# Substitutions in a minibinder against QueD

The target is 6-carboxytetrahydropterin synthase QueD from Ignisphaera aggregans.

Target sequence: MRYRVGVREYFSAAHRIENHQGPCRNLHGHTYIVDVEVESNSLSEMNMVIDIILLKKIARDAIEVLDHTYLNEVFRDKNVTSELIATYILERICTSLKALGITFLGIKVRIYESPTSWIEVEYP

Starting binder: RYDYEKLYRIVDPDITNIAYLAEKDGKYFLIFVDNGKYIRAKITKETFDEFMEEYKDYLVKLK

Predicted structure:
Amino acid sequence: MRYRVGVREYFSAAHRIENHQGPCRNLHGHTYIVDVEVESNSLSEMNMVIDIILLKKIARDAIEVLDHTYLNEVFRDKNVTSELIATYILERICTSLKALGITFLGIKVRIYESPTSWIEVEYP
Amino acid sequence: RYDYEKLYRIVDPDITNIAYLAEKDGKYFLIFVDNGKYIRAKITKETFDEFMEEYKDYLVKLK
């Protein structure tokens, strides 16, 4: 059996992305939709991959440090892309799961900048 | 609902959202309005000052 459990969170932030030919002054803000998925081939004694309430808290906590921020201040001296944001969120979730001793096959984070565009990062 | 001490609208054709720079009680903000919803990002004074200079030709003082 292979199980996947997922939660959806969101946050709002501002950022700016520079282009290849020099600074792009495309300063904007929006709400990001973040989907977090944990995959496992085993269940706990409670027949769960992870308690969904706990997973939602872990996801919320991973995202909260970005909420209501200017992301370029958080990720100083970097081109702040959706890939960078999603990777950062996944790393925080991974750290939390490991600290709690929760076993998993994988973690997947998908971030939507708009209803029609997304990027997805997966570990491992 | 927000009583800012300094408030500027950024009117730059390259910024598609309605955008503001604001200050209240020594705290600084970058604000967008998207679908009637405020997206308020807290920023440092350093970042506020950089934006004031960068967008100086595009600011409309409101307060």

All structures and effects on binding described here come from computational prediction, and none is measured.

## I39->V + R40->S

The binder's strand residue I39 rests against the target's S12, A13, G29 and H30, while its neighbor R40 only grazes the target's H68. What happens when both are shortened?

Result: Computed binding stays about level, so the starting design remains the incumbent, the best design so far. V39 keeps only S12, and S40 still grazes H68. The binder's D34 now touches the target's H30 and hydrogen bonds to the backbone of T31, which may offset the lost packing.

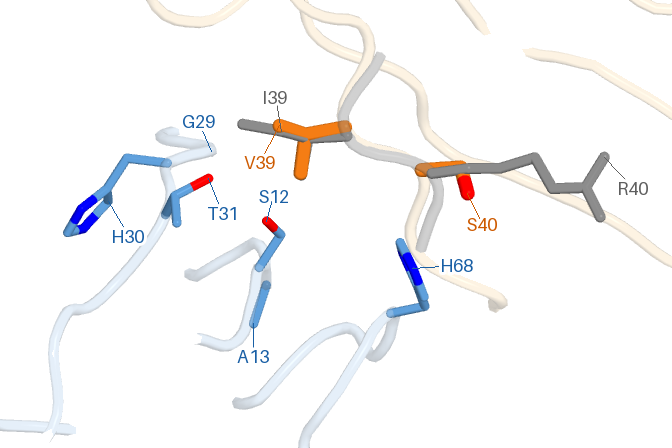
I39->V + R40->S near the target's S12, A13, G29, H30, T31 and H68, with old side chains gray, new ones orange and target residues blue. Only one of the repeated predictions is pictured each time, with dashes for its possible hydrogen bonds; the text goes by what most predictions agree on, which may be fewer bonds.

## L7->Y + D14->S

The binder's L7, in its first strand, has no lasting target contact, and its loop residue D14 brushes the target's R25. Do tyrosine and serine make a difference?

Result: The prediction hardly moves, and the incumbent stays. Y7 finds no partner and S14 merely skims the target's C24 and R25, so the interface changes little.

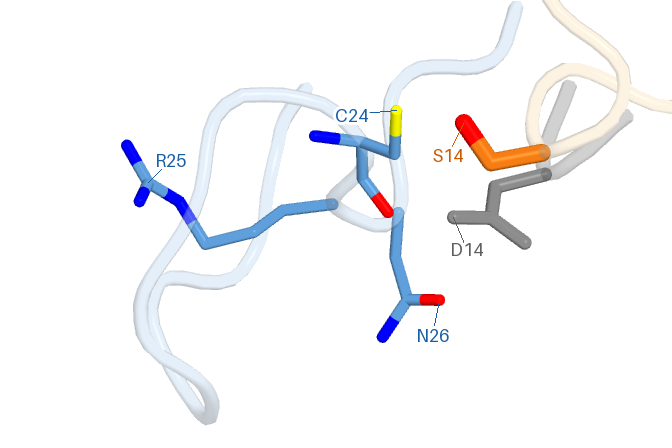
D14->S beside the target's C24, R25 and N26.

## F32->V + D34->E

In the binder's third strand, F32 covers the target's A14, L27, H28 and G29, while D34 makes no stable contact. How does a smaller hydrophobic residue paired with a longer acid fare?

Result: The pair is predicted to stabilize the complex, and this variant becomes the incumbent. V32 gives up A14 but keeps the rest. E34 lies against the target's H28 and hydrogen bonds to it and to the backbone of G29. The binder's L30 also gains the target's Y70, while I39 loses H30. Removing the ring may let the acid approach, but neither substitution is tested alone.

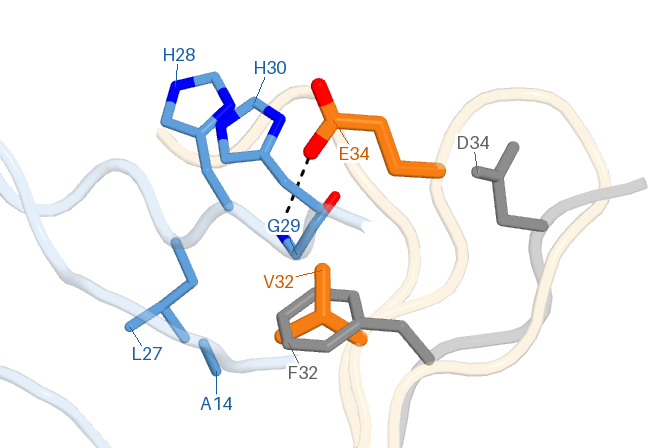
F32->V + D34->E with the target's A14, L27, H28, G29 and H30.

## I15->L + N17->Q

In a binder loop, I15 grazes the target's R25, and N17 hydrogen bonds to the backbone of the target's L27. What follows from rebranching one and lengthening the other?

Result: There is no clear predicted gain or loss, and neither is kept. L15 meets L27, and Q17 bonds to the target's G29 backbone instead. The binder's E34 trades its bond to the target's H28 for contacts with H30 and T31, while V32 lets go of L27 and H28. The gains and losses seem to cancel.

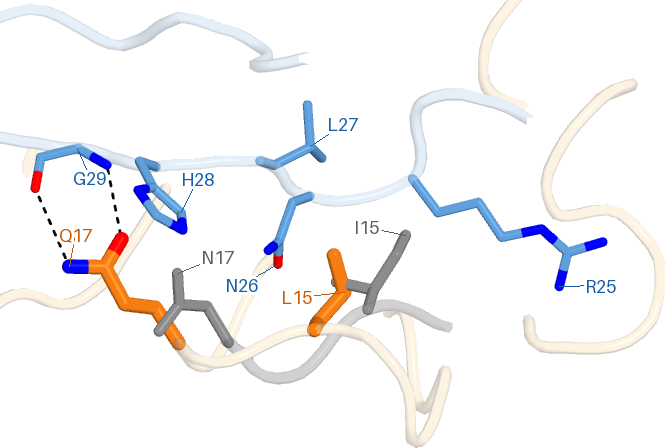
I15->L + N17->Q along the target's R25, N26, L27, H28 and G29.

## R40->T + E50->I

The binder's R40 is only just in reach of the target's H68, and its helix residue E50 has no regular partner. Does removing both charges matter?

Result: The variant is about as good a predicted binder as the incumbent, which stands. T40 grazes H68 and I50 makes no lasting contact, suggesting that neither charge contributes much.

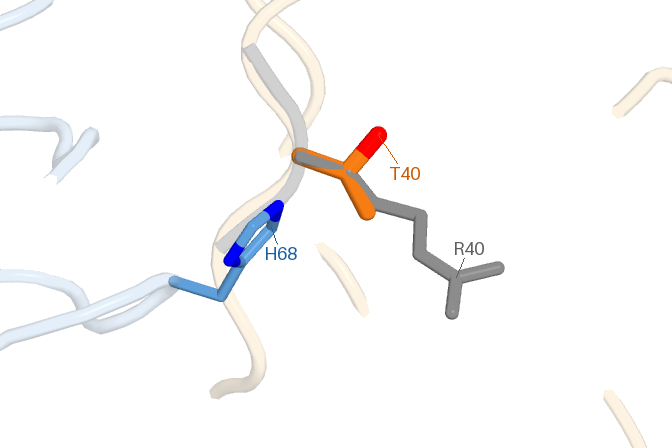
R40->T next to the target's H68.

## I15->L + E34->D

The binder's I15 brushes the target's R25, and E34 hydrogen bonds to the target's H28 and the backbone of G29. What does leucine do alongside a shorter acid?

Result: Computed binding is essentially unchanged, and both are dropped. D34 keeps these hydrogen bonds, so with valine at 32 either acid apparently reaches. L15 contacts the target's N26 and L27, and the binder's T16 bonds to N26, without a net benefit.

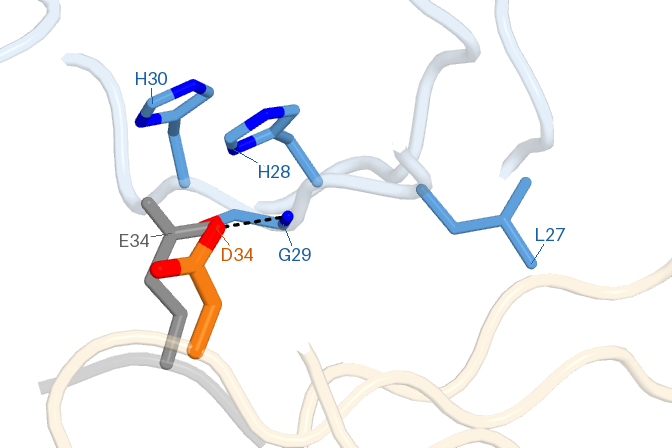
E34->D near the target's L27, H28, G29 and H30.

## D14->A + K42->R

In the incumbent, D14 has no persistent target contact, while the strand residue K42 forms a backbone-to-backbone hydrogen bond with the target's H68. How do alanine and arginine compare?

Result: The substitutions are predicted to be neutral and are not retained. A14 skims the target's R25 and N26, and R42 preserves the bond to H68, probably because that bond does not use the side chain.

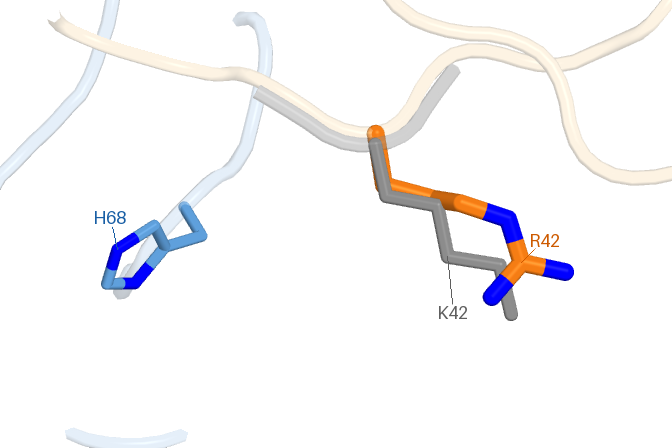
K42->R beside the target's H68.

## I39->Q + Y58->F

The binder's I39 now sits against the target's S12, A13 and G29, and its loop residue Y58 makes no steady contact. What if 39 becomes polar and 58 loses its hydroxyl?

Result: Computed binding goes down, so the incumbent holds. Q39 hydrogen bonds to the target's S12 and T31 and touches G29 and H30, but leaves A13. F58 only grazes the target's R25. The new bonds may not repay the cost of taking an amide out of water, although a contribution from F58 cannot be excluded.

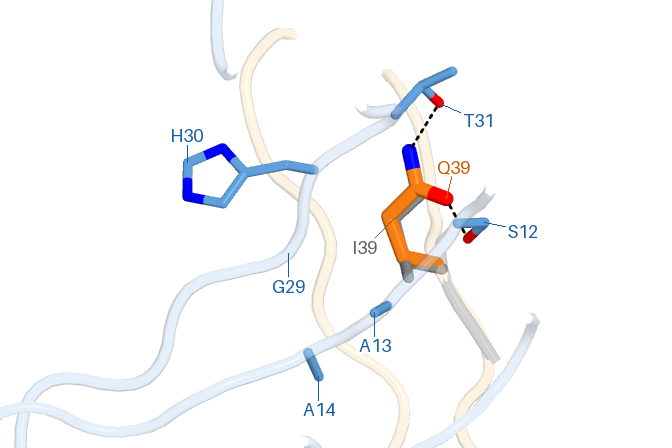
I39->Q among the target's S12, A13, A14, G29, H30 and T31.

## I43->L + E54->D

The binder's loop residue I43 leans on the target's Y70 and E73, and its helix residue E54 forms a salt bridge with the target's R16. What comes of these conservative swaps?

Result: Predicted stability is much the same, and the incumbent is unchanged. L43 keeps Y70 though not E73, and D54 still pairs with R16. Retaining an aliphatic group and a negative charge seems sufficient.

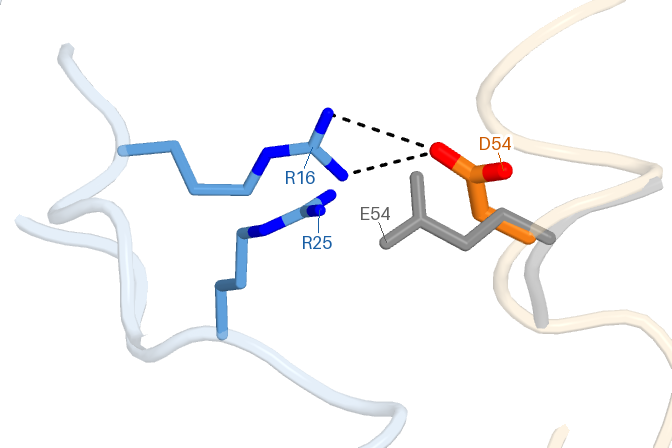
E54->D with the target's R16 and R25.

## A19->M + A41->G

The binder's A19, in its second strand, lightly touches the target's L27. A41, in its fourth, nestles against the target's T69 and Y70. What is the effect of enlarging one and removing the other's methyl?

Result: A large predicted loss rules the variant out. M19 reaches the target's C24 and L27, but G41 barely meets H68, T69 and Y70. The binder's V32 also loses L27, and T47 no longer packs against the target's E73. Glycine probably leaves a gap and loosens the strand, though methionine may also crowd the L27 region.

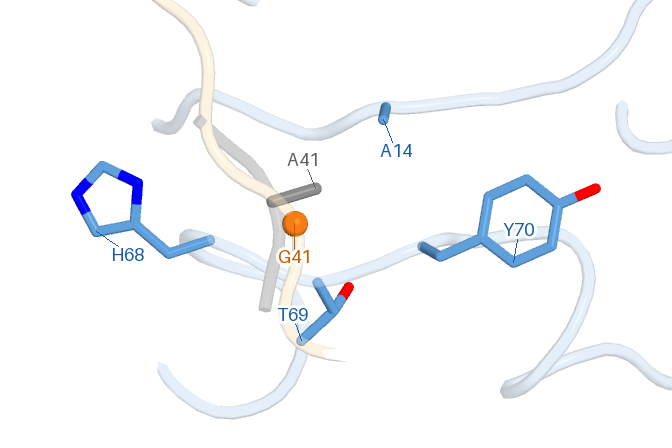
A41->G facing the target's A14, H68, T69 and Y70.

## R40->Q + I43->Y

The binder's R40 grazes the target's H68, and I43 contacts the target's Y70 and E73. How does the interface respond to an amide at 40 and a ring at 43?

Result: The variant is a far poorer predicted binder and is discarded. Q40 still grazes H68, Y43 touches only Y70, and the binder's E34 loses the target's H28. Since other replacements at 40 are tolerated, tyrosine is the likelier cause. Leucine also gives up E73 without evident harm, which points to the ring's bulk.

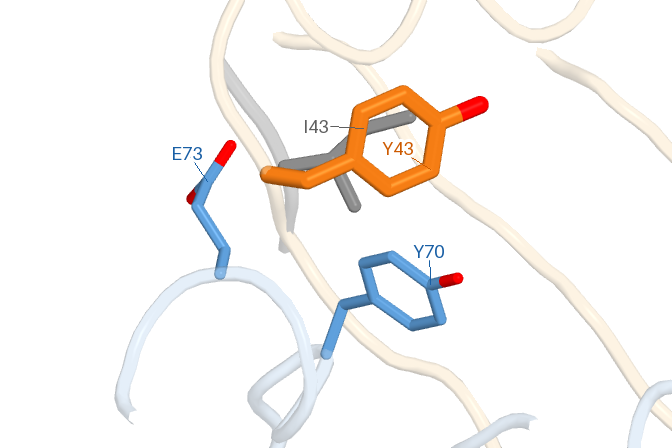
I43->Y beside the target's Y70 and E73.

## A41->L + E54->K

The binder's A41 lies against the target's T69 and Y70, and E54 pairs with the target's R16. What do a larger side chain and a reversed charge bring?

Result: Together they are predicted to destabilize the complex severely, and the incumbent remains. L41 touches the target's A13, A14, H68 and T69 but not Y70, while K54 puts a positive charge beside R16. The binder's V32 and E34 both lose the target's H28. Crowding and repulsion are both plausible, and this variant cannot separate them.

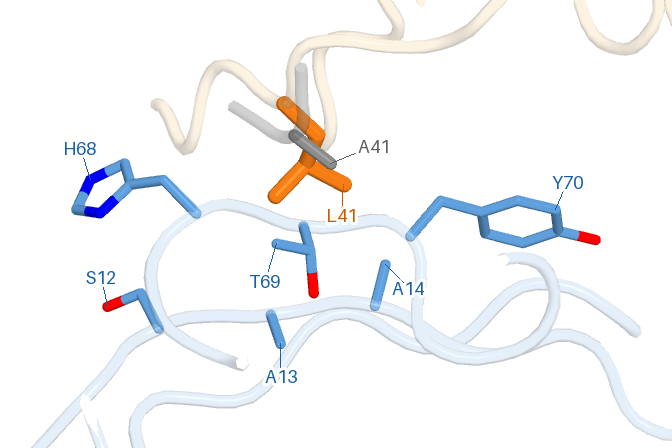
A41->L among the target's S12, A13, A14, H68, T69 and Y70.

## I15->L + I18->E

The binder's I15 brushes the target's R25, and I18, in the same loop, has no lasting contact. Does leucine with a nearby acid shift the prediction?

Result: Computed binding holds roughly steady, so neither is carried forward. L15 rests on the target's L27, the binder's T16 hydrogen bonds to the target's N26, and E18 finds no partner. The contacts do not explain why these additions bring no gain.

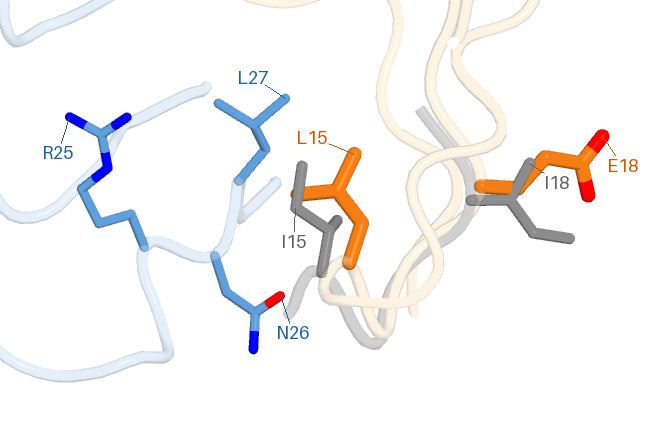
I15->L + I18->E near the target's R25, N26 and L27.

## A41->E + K42->H

The binder's A41 contacts the target's T69 and Y70, and the backbone of K42 bonds to that of the target's H68. What happens with glutamate and histidine here?

Result: The pair is expected to hurt badly and is rejected. The prediction yields no reliable binding arrangement, so new contacts cannot be assigned. Forcing a charge into alanine's small space is a likely cause, but histidine may share the responsibility.

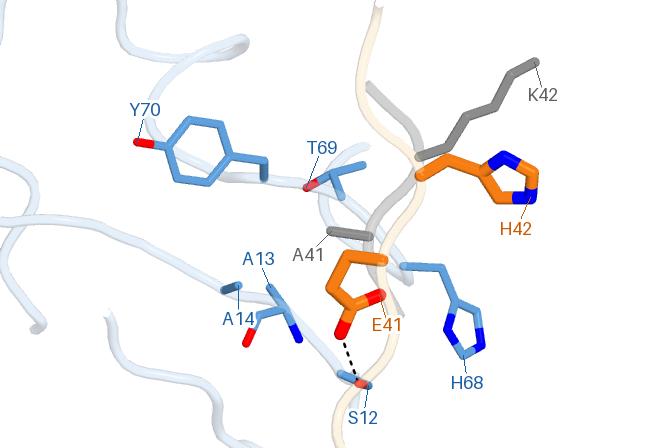
A41->E + K42->H with the target's S12, A13, A14, H68, T69 and Y70.

## D14->R + N17->Q

The binder's D14 lacks a stable partner, and N17 hydrogen bonds to the backbone of the target's L27. How do arginine and glutamine fare together in this loop?

Result: Computed binding goes up, making this variant the incumbent. The backbone of R14 bonds to the target's N26, while Q17 lies against H28 and bonds to the backbone of G29. The binder's E34 gives up its H28 bond, touches the target's H30 and bonds to both the backbone and side chain of T31. V32 loses L27 and H28.

Q17 gives no gain alongside L15, nor do the variants with serine or alanine at 14. Arginine, alone or with glutamine, may therefore help seat the loop.

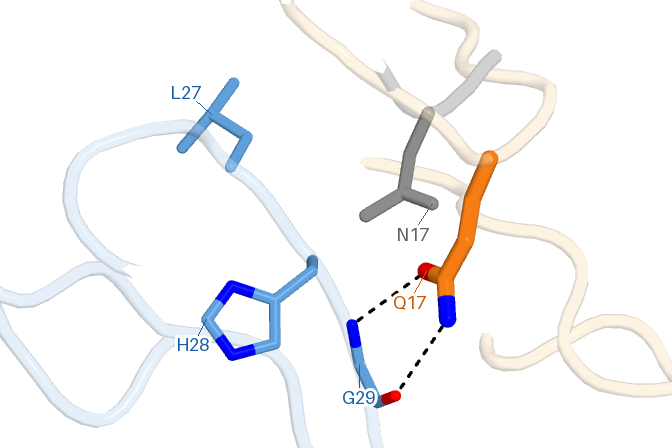
N17->Q beside the target's L27, H28 and G29.

## I15->R + F51->M

In the incumbent, I15 rests on the target's L27, and the helix residue F51 spans the target's L27 and Y70. What do arginine and methionine do in their place?

Result: This is a predicted loss, and the incumbent stays. R15 bonds to the backbone of the target's R25 but brings like charges together, and M51 keeps only Y70. The binder's R14 and Q17 lose their bonds to the target's N26 and G29. Repulsion, the uncovering of L27, or both could be responsible.

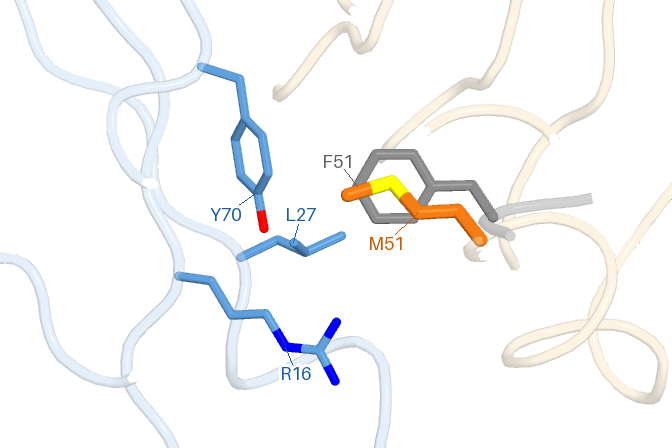
F51->M near the target's R16, L27 and Y70.

## The final design

The best design overall carries D14->R + N17->Q + F32->V + D34->E. It is a far better predicted binder than the start, and its interface is modelled with confidence.

Final binder: RYDYEKLYRIVDPRITQIAYLAEKDGKYFLIVVENGKYIRAKITKETFDEFMEEYKDYLVKLK

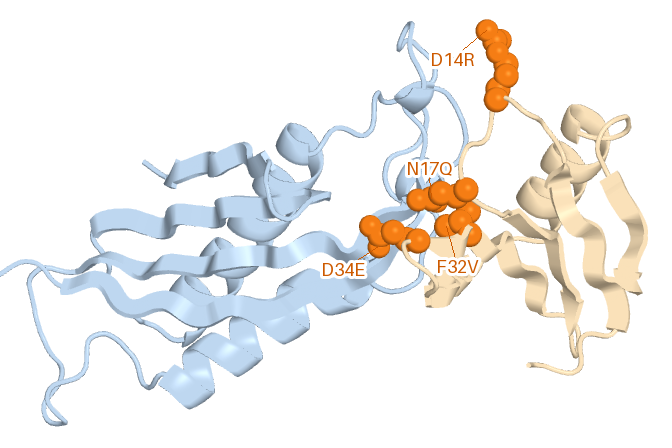
The whole final complex, with the target pale blue, the binder pale orange and side chains that differ from the start as orange spheres.

## What this target wants

The predictions favor hydrophobic cover for the target's L27 and Y70, supplied by the binder's I15, L30, I43, F51 and Y55. They favor alanine at binder position 41, against the target's T69 and Y70, and aliphatic residues at 39 and 43.

Among polar contacts, they favor an acid at binder position 54 opposite the target's R16, and an acid at 34, paired with valine at 32, to reach the target's H28 to T31 stretch. The binder's R14 and Q17 are favored together, bonding to the target's N26 and G29. The final interface also retains the backbone bond from binder position 42 to the target's H68, and hydrogen bonds from the binder's T44 and T47 to the target's E73, though neither threonine is varied.

Binder positions 7, 18, 40 and 50 appear tolerant. The predictions argue against glycine, leucine or glutamate at 41, glutamine at 39, tyrosine at 43, methionine at 51, and positive charge at 15 or 54. Each warning comes from paired substitutions, so the blame placed on any one residue remains an inference.